# Reshaping a minibinder against a bacterial oxidoreductase

The starting design is an 81-residue minibinder with three helices. It sits against an oxidoreductase FAD/NAD(P)-binding domain protein from Pseudomonadota, of which the sequence here may be a single domain.

Target: MLGEADANRRYVLIATGTGVTPYRAMLPQLAAQMRARGVEAVLLYGARSESELLYGAEFEAFAAAHAGFRFVPCFSRGARAQPRAHDRLGYVQTVLPELTPDPSGDIAYLCGNPNMVDQSFEALKLAGLPIQHIRREKYVSSR

Starting design: SDDEYDYYLKELRKNLDKLLKIVKKEIKEIEYEDDEDKFNHALDIMMMLAEFNPGRGPYMSEKVRERLRKEIRKELKKALK

Structure prediction before any mutation:
């Protein structure tokens, strides 16, 4: 039995640390979907500071090139030196409600530290997303 | 189900060289604490890429995920030796 094609209106991509790497790899496929069916995407990427924000310039450039893509870096230890209007302070799971998760239109991906993944998963479930629309992988830091 | 697993296994084998190339490139750009962390991250990247394919459809069941993870682990051990 083959799975059905996605019919969502938005991808909600949530990451901490190196959990962001799959999303970087997926950008060409997201661009193709934006062109094909007008889907949107938002990347909520948590880091303690700008120095820990992997691929930041690439995500900024992709957001500048694709109107349907939002990049929302979340800094837990204070604003970066040159703050952007799209920056947030705090943890991604604390910022997540600002995206107004939509059970009928969203597919969410959660990739990163276990606490972020668990807390974001519960928030999305409480917002009404079906479990099959919350895709997740927990990374365990080596120490 | 077995039908779901057969679908994902077929797709994995069809795309294996491409996925391995992507993963090898990505793990070169990250400084890992040890080889175990590097391997586990490579495995996680491949699992997310195998599951995430915009326009392909719904969530992979946990049983199918576990079976596919064992297959991907095998391929990664060969590729990252």
């Amino acid at each position: 039995m083959l799975g059905e094609a996605d019919a969502n209106r938005r991808y909600v991509l949530i990451a901490t640390g190196t959990g962001v790497t799959p999303y970087r790899a997926m950008l060409p496929q997201l661009a193709a979907q934006m062109r094909a069916r007008g889907v949107e995407a938002v990347l909520l990427y948590g880091a303690r500071s700008e120095s820990e924000l992997l691929y930041g310039a690439e995500f900024e450039a992709f957001a500048a090139a694709h109107a349907g893509f939002r990049f929302v870096p979340c800094f837990s230890r204070g604003a970066r030196a040159q703050p952007r209007a799209h920056d947030r302070l705090g943890y991604v799971q604390t910022v997540l409600p600002e995206l107004t998760p939509d059970p009928s239109g969203d597919i969410a991906y959660l990739c990163g530290n276990p606490n972020m993944v668990d807390q974001s998963f519960e928030a999305l479930k409480l917002a009404g997303l079906p479990i099959q629309h919350i895709r997740r992988e927990k990374y365990v830091s080596s120490r | 189900s077995d039908d779901e697993y057969d679908y994902y296994l077929k797709e994995l084998r069809k795309n294996l060289d491409k996925l391995l190339k992507i993963v090898k490139k990505e793990i070169k750009e990250i400084e890992y604490e040890d080889d175990e962390d590097k391997f586990n991250h490579a495995l996680d990247i491949m699992m997310m890429l195998a599951e995430f394919n915009p326009g392909r459809g719904p969530y992979m069941s946990e049983k199918v995920r576990e079976r596919l993870r064992k297959e991907i682990r095998k391929e990664l051990k060969k590729a990252l030796k």

The binder's second helix runs through the middle of the interface. Its His41 hydrogen-bonds to the backbone of target Thr18, and its Met48 nestles among target Pro22, Tyr109, Cys111 and Glu137. Just beyond, binder Phe52 rests on target Met26 and Tyr109. Salt bridges flank this core: binder Glu26 and Glu29 pair with target Arg24, and binder Arg65 and Arg69 with target Glu137.

Each trial makes substitutions in the best design so far. Every structure and verdict here is computed, not measured in a lab.

## Trial 1: Ile22 to Tyr, Glu26 to Asp

Consider tyrosine in place of Ile22 and aspartate in place of Glu26. Does this raise, lower or preserve binding?

Prediction: It lowers it sharply.

Both positions lie in the first helix. Ile22 grazes target Ala25, while Glu26 lies against target Thr21 and pairs with Arg24. The variant has no reliable placement on the target, and this trial cannot separate the two substitutions.

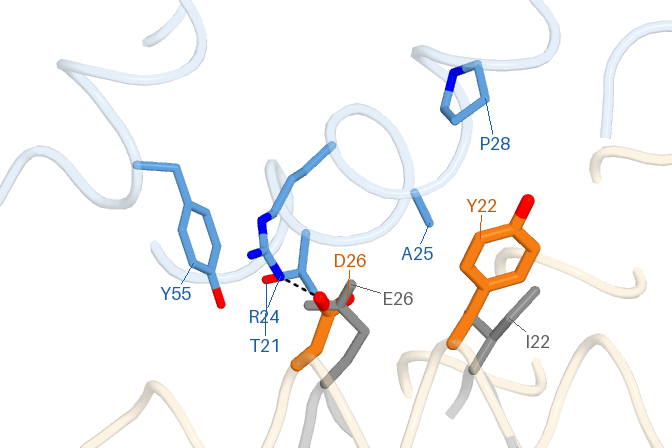
Tyrosine in place of Ile22 and aspartate in place of Glu26 near target Thr21, Arg24 and Ala25, with old side chains gray, new ones orange and target residues blue. These views use one predicted model apiece and draw its polar contacts as dashes; some don't hold up in repeat predictions, and the text doesn't count them.

## Trial 2: Tyr7 to Leu, Asn53 to Val

Would a variant with leucine in place of Tyr7 and valine in place of Asn53 outcompete the starting design?

Prediction: No, it would plausibly lose by a wide margin.

Tyr7, in the first helix, has no lasting target contact, and loop residue Asn53 only brushes target Asp6 and Tyr109. Such slight contacts do not explain why the variant finds no convincing position.

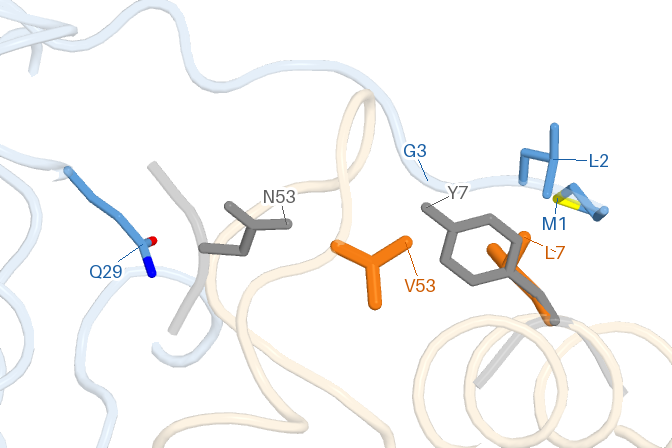
Leucine in place of Tyr7 and valine in place of Asn53, overlaid on the earlier pose near target Met1, Leu2 and Gln29.

## Trial 3: Tyr7 to Lys, Glu26 to Asn

With lysine in place of Tyr7 and asparagine in place of Glu26, is affinity lost or gained?

Prediction: Affinity drops.

Neutral asparagine cannot reproduce the salt bridge to target Arg24, and the binding arrangement becomes uncertain. The lysine may also contribute.

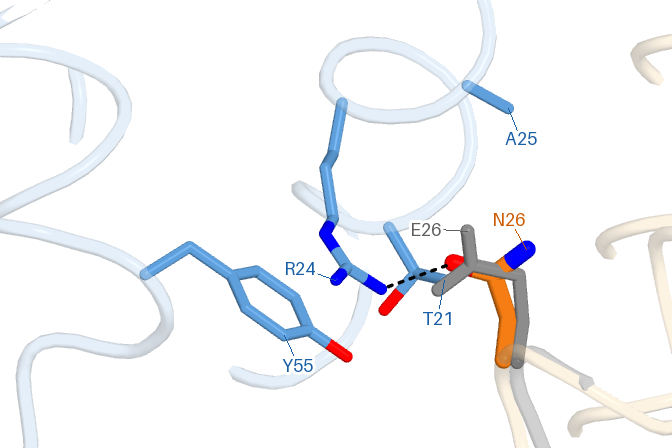
Asparagine in place of Glu26, near target Thr21 and Arg24.

## Trial 4: Glu26 to Tyr, Glu33 to Leu

Do tyrosine in place of Glu26 and leucine in place of Glu33 improve affinity?

Prediction: No, they reduce it greatly.

Two acids disappear: the partner of target Arg24, and a loop residue that skims target Ser142 and Arg143. No dependable pose emerges, and the missing salt bridge is a likely suspect.

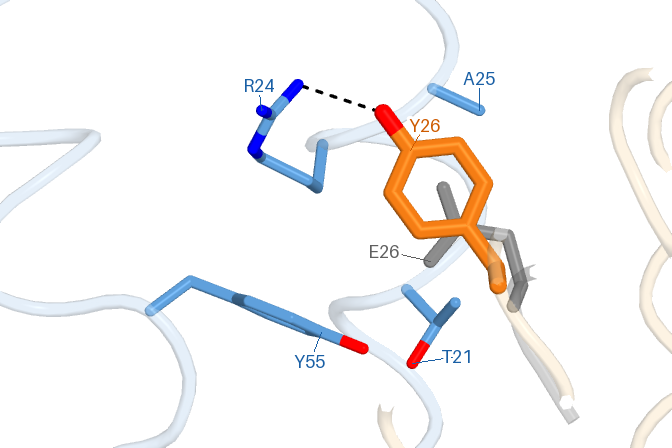
Tyrosine in place of Glu26, near target Arg24 and Tyr55.

## Trial 5: Glu26 to Gln

Does the variant with glutamine in place of Glu26 bind less well?

Prediction: Yes, far less well.

Glutamine has nearly glutamate's shape without its charge, yet this change alone leaves the binder without a clear placement. That suggests the attraction to target Arg24 matters.

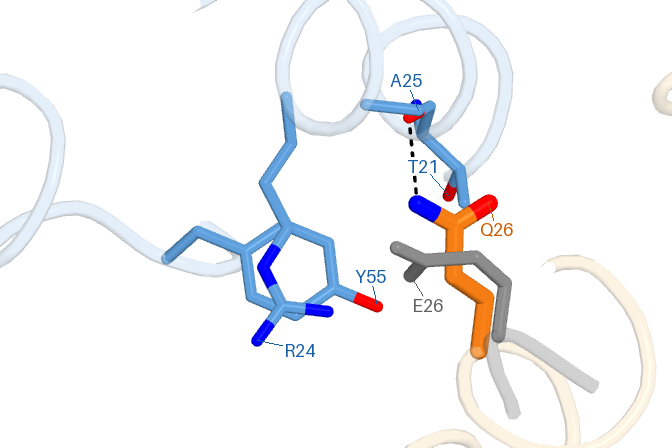
Glutamine in place of Glu26, beside target Thr21 and Arg24.

## Trial 6: Glu26 to Asp

Consider aspartate in place of Glu26 on its own. Does binding rise, fall or hold?

Prediction: It falls steeply.

Aspartate keeps the charge but is one carbon shorter, and again the pose is unreliable. The position seems to need both charge and reach to engage target Arg24 while lying against Thr21.

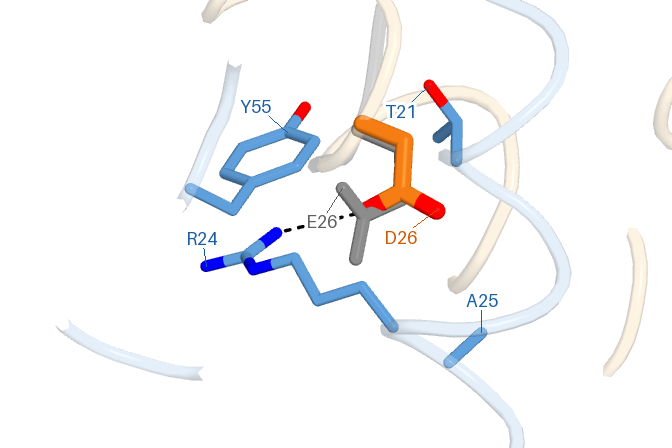
Aspartate in place of Glu26, beside target Thr21 and Arg24.

## Trial 7: Asn53 to Gln

Would a variant with glutamine in place of Asn53 outcompete the starting design?

Prediction: No, plausibly it would lose.

The amide survives on a longer arm, but the binder's placement becomes doubtful. Since Asn53 hardly meets the target, its role may be to shape the loop carrying binder Phe52.

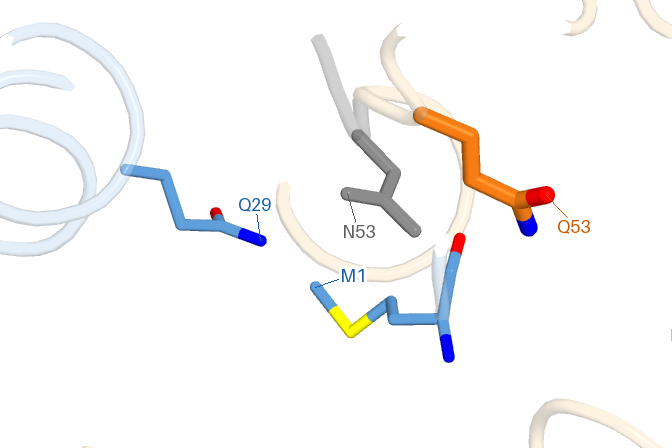
Glutamine in place of Asn53, near target Met1 and Gln29.

## Trial 8: Leu49 to Phe, Pro58 to Lys

Does the binder lose or gain affinity with phenylalanine in place of Leu49 and lysine in place of Pro58?

Prediction: It loses a great deal.

Leu49, in the second helix, grazes target Pro22, Ala25 and Met26, and loop residue Pro58 brushes target Arg135. The variant has no trustworthy pose. The ring could crowd the interface, or the lysine could repel that arginine.

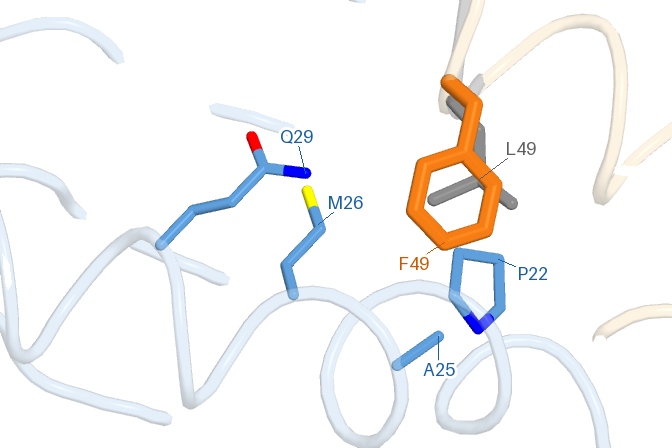
Phenylalanine in place of Leu49, overlaid on the earlier pose near target Pro22, Ala25 and Met26.

## Trial 9: Asp44 to Ser, Gly57 to Asp

Are serine in place of Asp44 and aspartate in place of Gly57 a gain-of-affinity pair?

Prediction: Yes, affinity improves greatly.

In the second helix, Asp44 holds a negative charge against target Glu137, whereas serine offers it a hydrogen bond. In the loop, Asp57 gains a salt bridge to target Arg135, though it sits near the like charge of target Asp6. Binder Met47 now touches target Glu137, and Met48 reaches target Tyr23.

Relieved repulsion is a plausible explanation, but neither substitution is tested alone. Both carry forward.

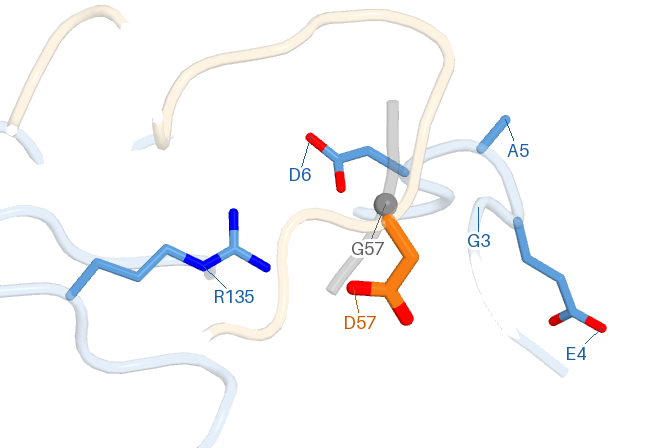
Aspartate in place of Gly57, near target Asp6 and Arg135.

## Trial 10: Asp34 to Glu, Pro58 to Trp

With glutamate in place of Asp34 and tryptophan in place of Pro58, is binding weaker than in the best design so far?

Prediction: No, it is about the same.

Loop position 34 makes no steady contact either way. Trp58 adds contact with target Leu2 and a backbone hydrogen bond to target Arg135, while binder Asp57 loses both its salt bridge and its unfavorable acidic neighbor. These effects may cancel, and neither substitution is kept.

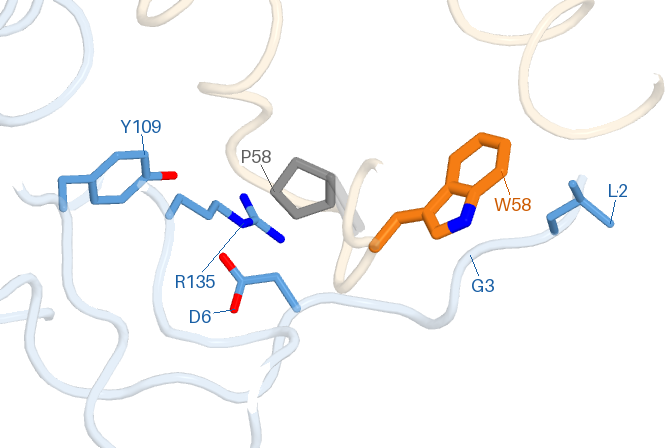
Tryptophan in place of Pro58, near target Leu2 and Arg135.

## Trial 11: Tyr32 to Leu

Consider leucine in place of Tyr32. Does it raise, lower or preserve binding?

Prediction: It lowers it substantially.

This loop residue trades a glancing contact with target Tyr139 for one with Thr18. Binder His41 shifts its hydrogen bond from that threonine's backbone to its side chain, and binder Asp57 loses its contacts with target Arg135 and Asp6. The tyrosine may help position the second helix.

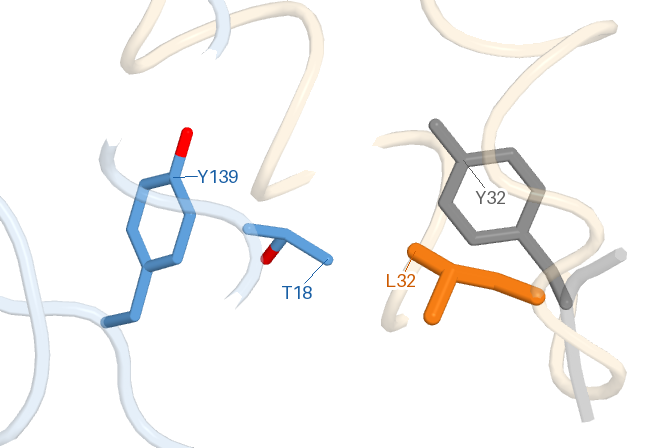
Leucine in place of Tyr32, near target Thr18 and Tyr139.

## Trial 12: Ala50 to Val

Would a variant with valine in place of Ala50 outcompete the best design so far?

Prediction: Yes, plausibly it would.

Neither side chain at this second-helix position steadily touches the target, so contacts do not explain the gain. Valine might fill space within the binder. It carries forward.

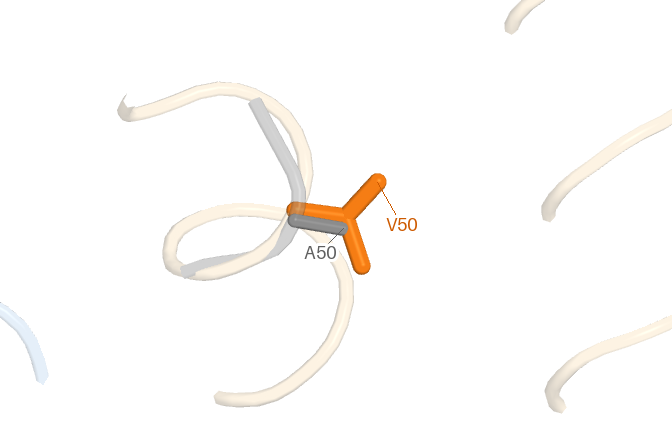
Valine in place of Ala50, with no target residue close enough to draw.

## Trial 13: Asp3 to Glu, Glu51 to Asp

Is affinity lost or gained with glutamate in place of Asp3 and aspartate in place of Glu51?

Prediction: It is gained.

Position 3, in the first helix, only brushes target Leu2 either way. At the end of the second helix, Asp51 forms a salt bridge with target Arg135, where Glu51 makes a backbone hydrogen bond. The backbone of binder Met60 now bonds to that arginine too.

In exchange, binder Arg65 comes close to its like charge, binder Asp57 and Glu62 lose salt bridges to target Arg135 and Arg136 respectively, and binder Tyr59 leaves target Gln132. The shorter acid may suit this spot, though its effect is not isolated. Both substitutions carry forward.

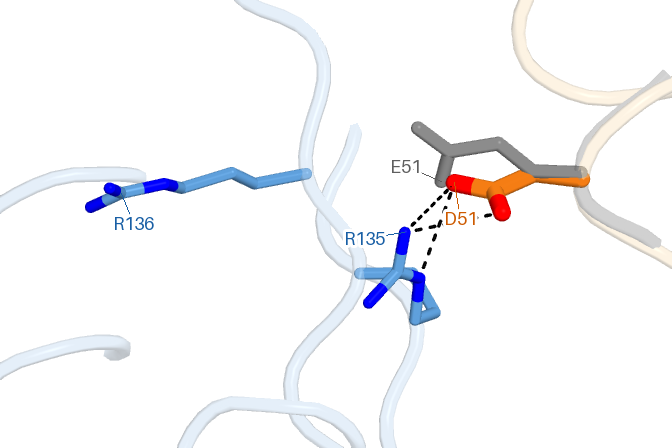
Aspartate in place of Glu51, near target Arg135 and Arg136.

## Trial 14: Leu43 to Ala, Pro58 to Glu

Do alanine in place of Leu43 and glutamate in place of Pro58 increase affinity?

Prediction: No, they reduce it.

Pro58 by now rests on target Leu2, whereas glutamate merely skims target Gln132 and Arg135. Binder Tyr59 gains contact with target Ile131 and Gln132, but binder Met60 loses its hydrogen bond and Ile30 leaves target Thr18. Leu43 has no steady target contact, though trimming it could loosen the second helix's internal packing.

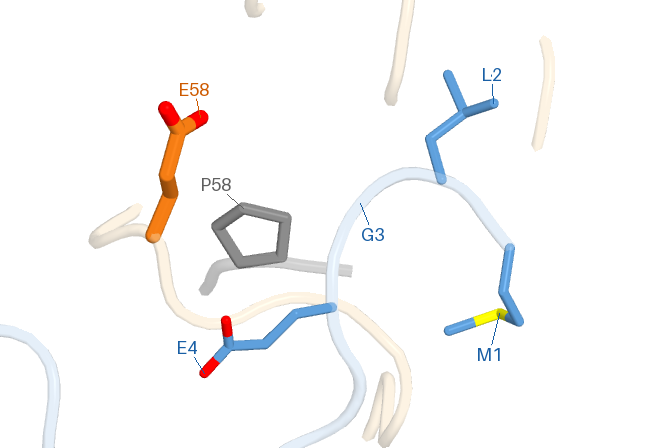
Glutamate in place of Pro58, near target Leu2 and Glu4.

## Trial 15: Met48 to Glu, Arg65 to Asn

Does the variant with glutamate in place of Met48 and asparagine in place of Arg65 bind less well?

Prediction: Yes, much less well.

Met48 occupies a largely nonpolar patch beside target Glu137, and Arg65, in the third helix, pairs with that same acid and bonds to the backbone of target Arg136. No credible pose remains, plausibly because the pair would bury a negative charge beside Glu137 while removing a positive partner.

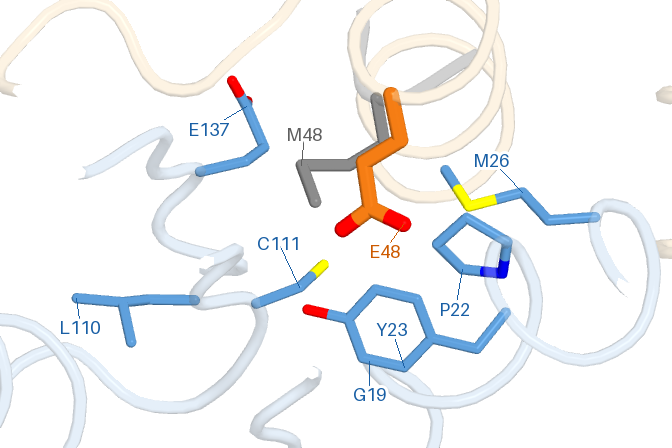
Glutamate in place of Met48, overlaid on the earlier pose near target Pro22, Cys111 and Glu137.

## Trial 16: Asp37 to Glu, Phe52 to Leu

Consider glutamate in place of Asp37 and leucine in place of Phe52. Does binding rise, fall or hold?

Prediction: It falls sharply.

Phe52 spreads across target Tyr11, Met26, Gln29, Leu30 and Tyr109. Leucine keeps Met26 and Tyr109 but trades the rest for target Met1 and Leu2. In the second helix, position 37 moves its hydrogen bonding from target Tyr139 to Ser142, and binder Asp51 and Met60 lose their bonds to target Arg135. Losing the broad ring probably hurts, but either substitution could be responsible.

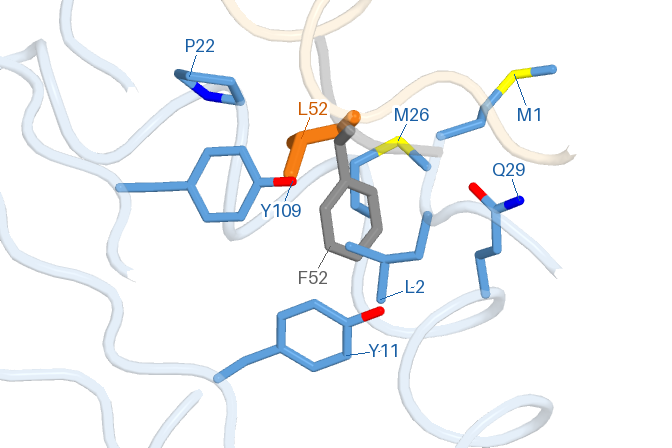
Leucine in place of Phe52, near target Met1, Tyr11, Met26 and Tyr109.

## Trial 17: Tyr7 to Leu, Met48 to Leu

Would a variant with leucine in place of both Tyr7 and Met48 outcompete the best design so far?

Prediction: Plausibly not; they look evenly matched.

Position 7 touches target Leu2 either way. Leu48 keeps target Pro22, Cys111 and Glu137, exchanging Tyr23 and Tyr109 for Arg136. Binder Phe52 gains a backbone hydrogen bond to target Tyr109, while binder Leu49 and Gly55 lose contacts. The patch seems to accept another nonpolar side chain of similar size. Neither substitution is kept.

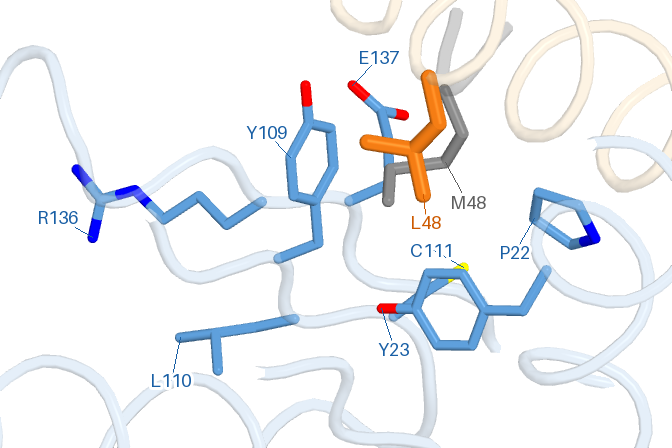
Leucine in place of Met48, near target Pro22, Cys111 and Glu137.

## Trial 18: His41 to Arg, Leu49 to Met

With arginine in place of His41 and methionine in place of Leu49, does the binder lose or gain affinity?

Prediction: It loses heavily.

Arginine still touches target Tyr139, but bonds to the side chain of target Thr18 instead of its backbone and gives up histidine's snug fit against Thr18 and Thr21. Met49 only grazes target Met26, where leucine sits firmly. Looser packing at either position could explain the loss.

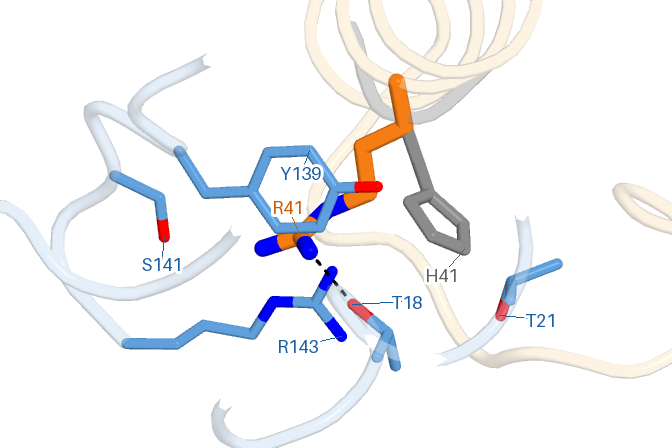
Arginine in place of His41, near target Thr18, Thr21 and Tyr139.

## The final design

The best design overall comes from trial 13 and is predicted to bind far better than the start. It carries glutamate in place of Asp3, serine in place of Asp44, valine in place of Ala50, aspartate in place of Glu51 and aspartate in place of Gly57.

Final design: SDEEYDYYLKELRKNLDKLLKIVKKEIKEIEYEDDEDKFNHALSIMMMLVDFNPGRDPYMSEKVRERLRKEIRKELKKALK

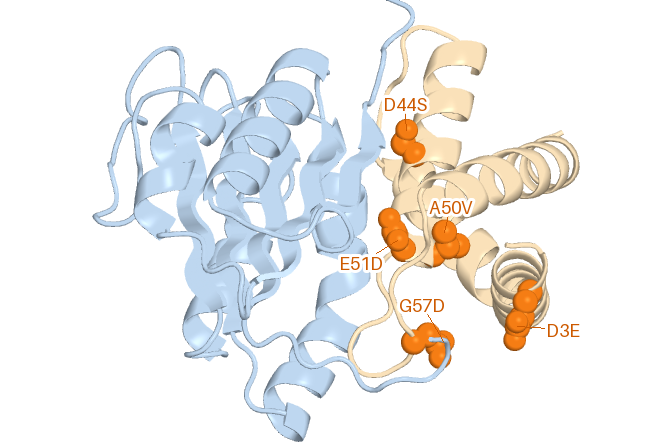
The final complex, with the target pale blue, the binder pale orange and side chains that differ from the start as orange spheres.

## What this target wants from a binder

The predictions favor a nonpolar center: methionine or leucine at binder position 48 over target Pro22 and Cys111, leucine at 49, and phenylalanine at 52 against target Tyr11, Met26 and Tyr109. Histidine at 41 supplies the bond to the backbone of target Thr18. These preferences come from paired substitutions, so each is tentative.

Around that center, they favor well-placed charges. The clearest case is binder Glu26 opposite target Arg24, where both a shorter acid and a neutral look-alike fare badly. The best design also offers Asp51 to target Arg135, and meets target Glu137 with a small neutral Ser44 plus Arg65 and Arg69.

The predictions argue against crowding target Glu137 with acids or putting charge into the nonpolar patch. They also warn against treating residues with little target contact as free to change: the binder is expected to do better with tyrosine than leucine at 32, valine than alanine at 50, and asparagine than glutamine at 53.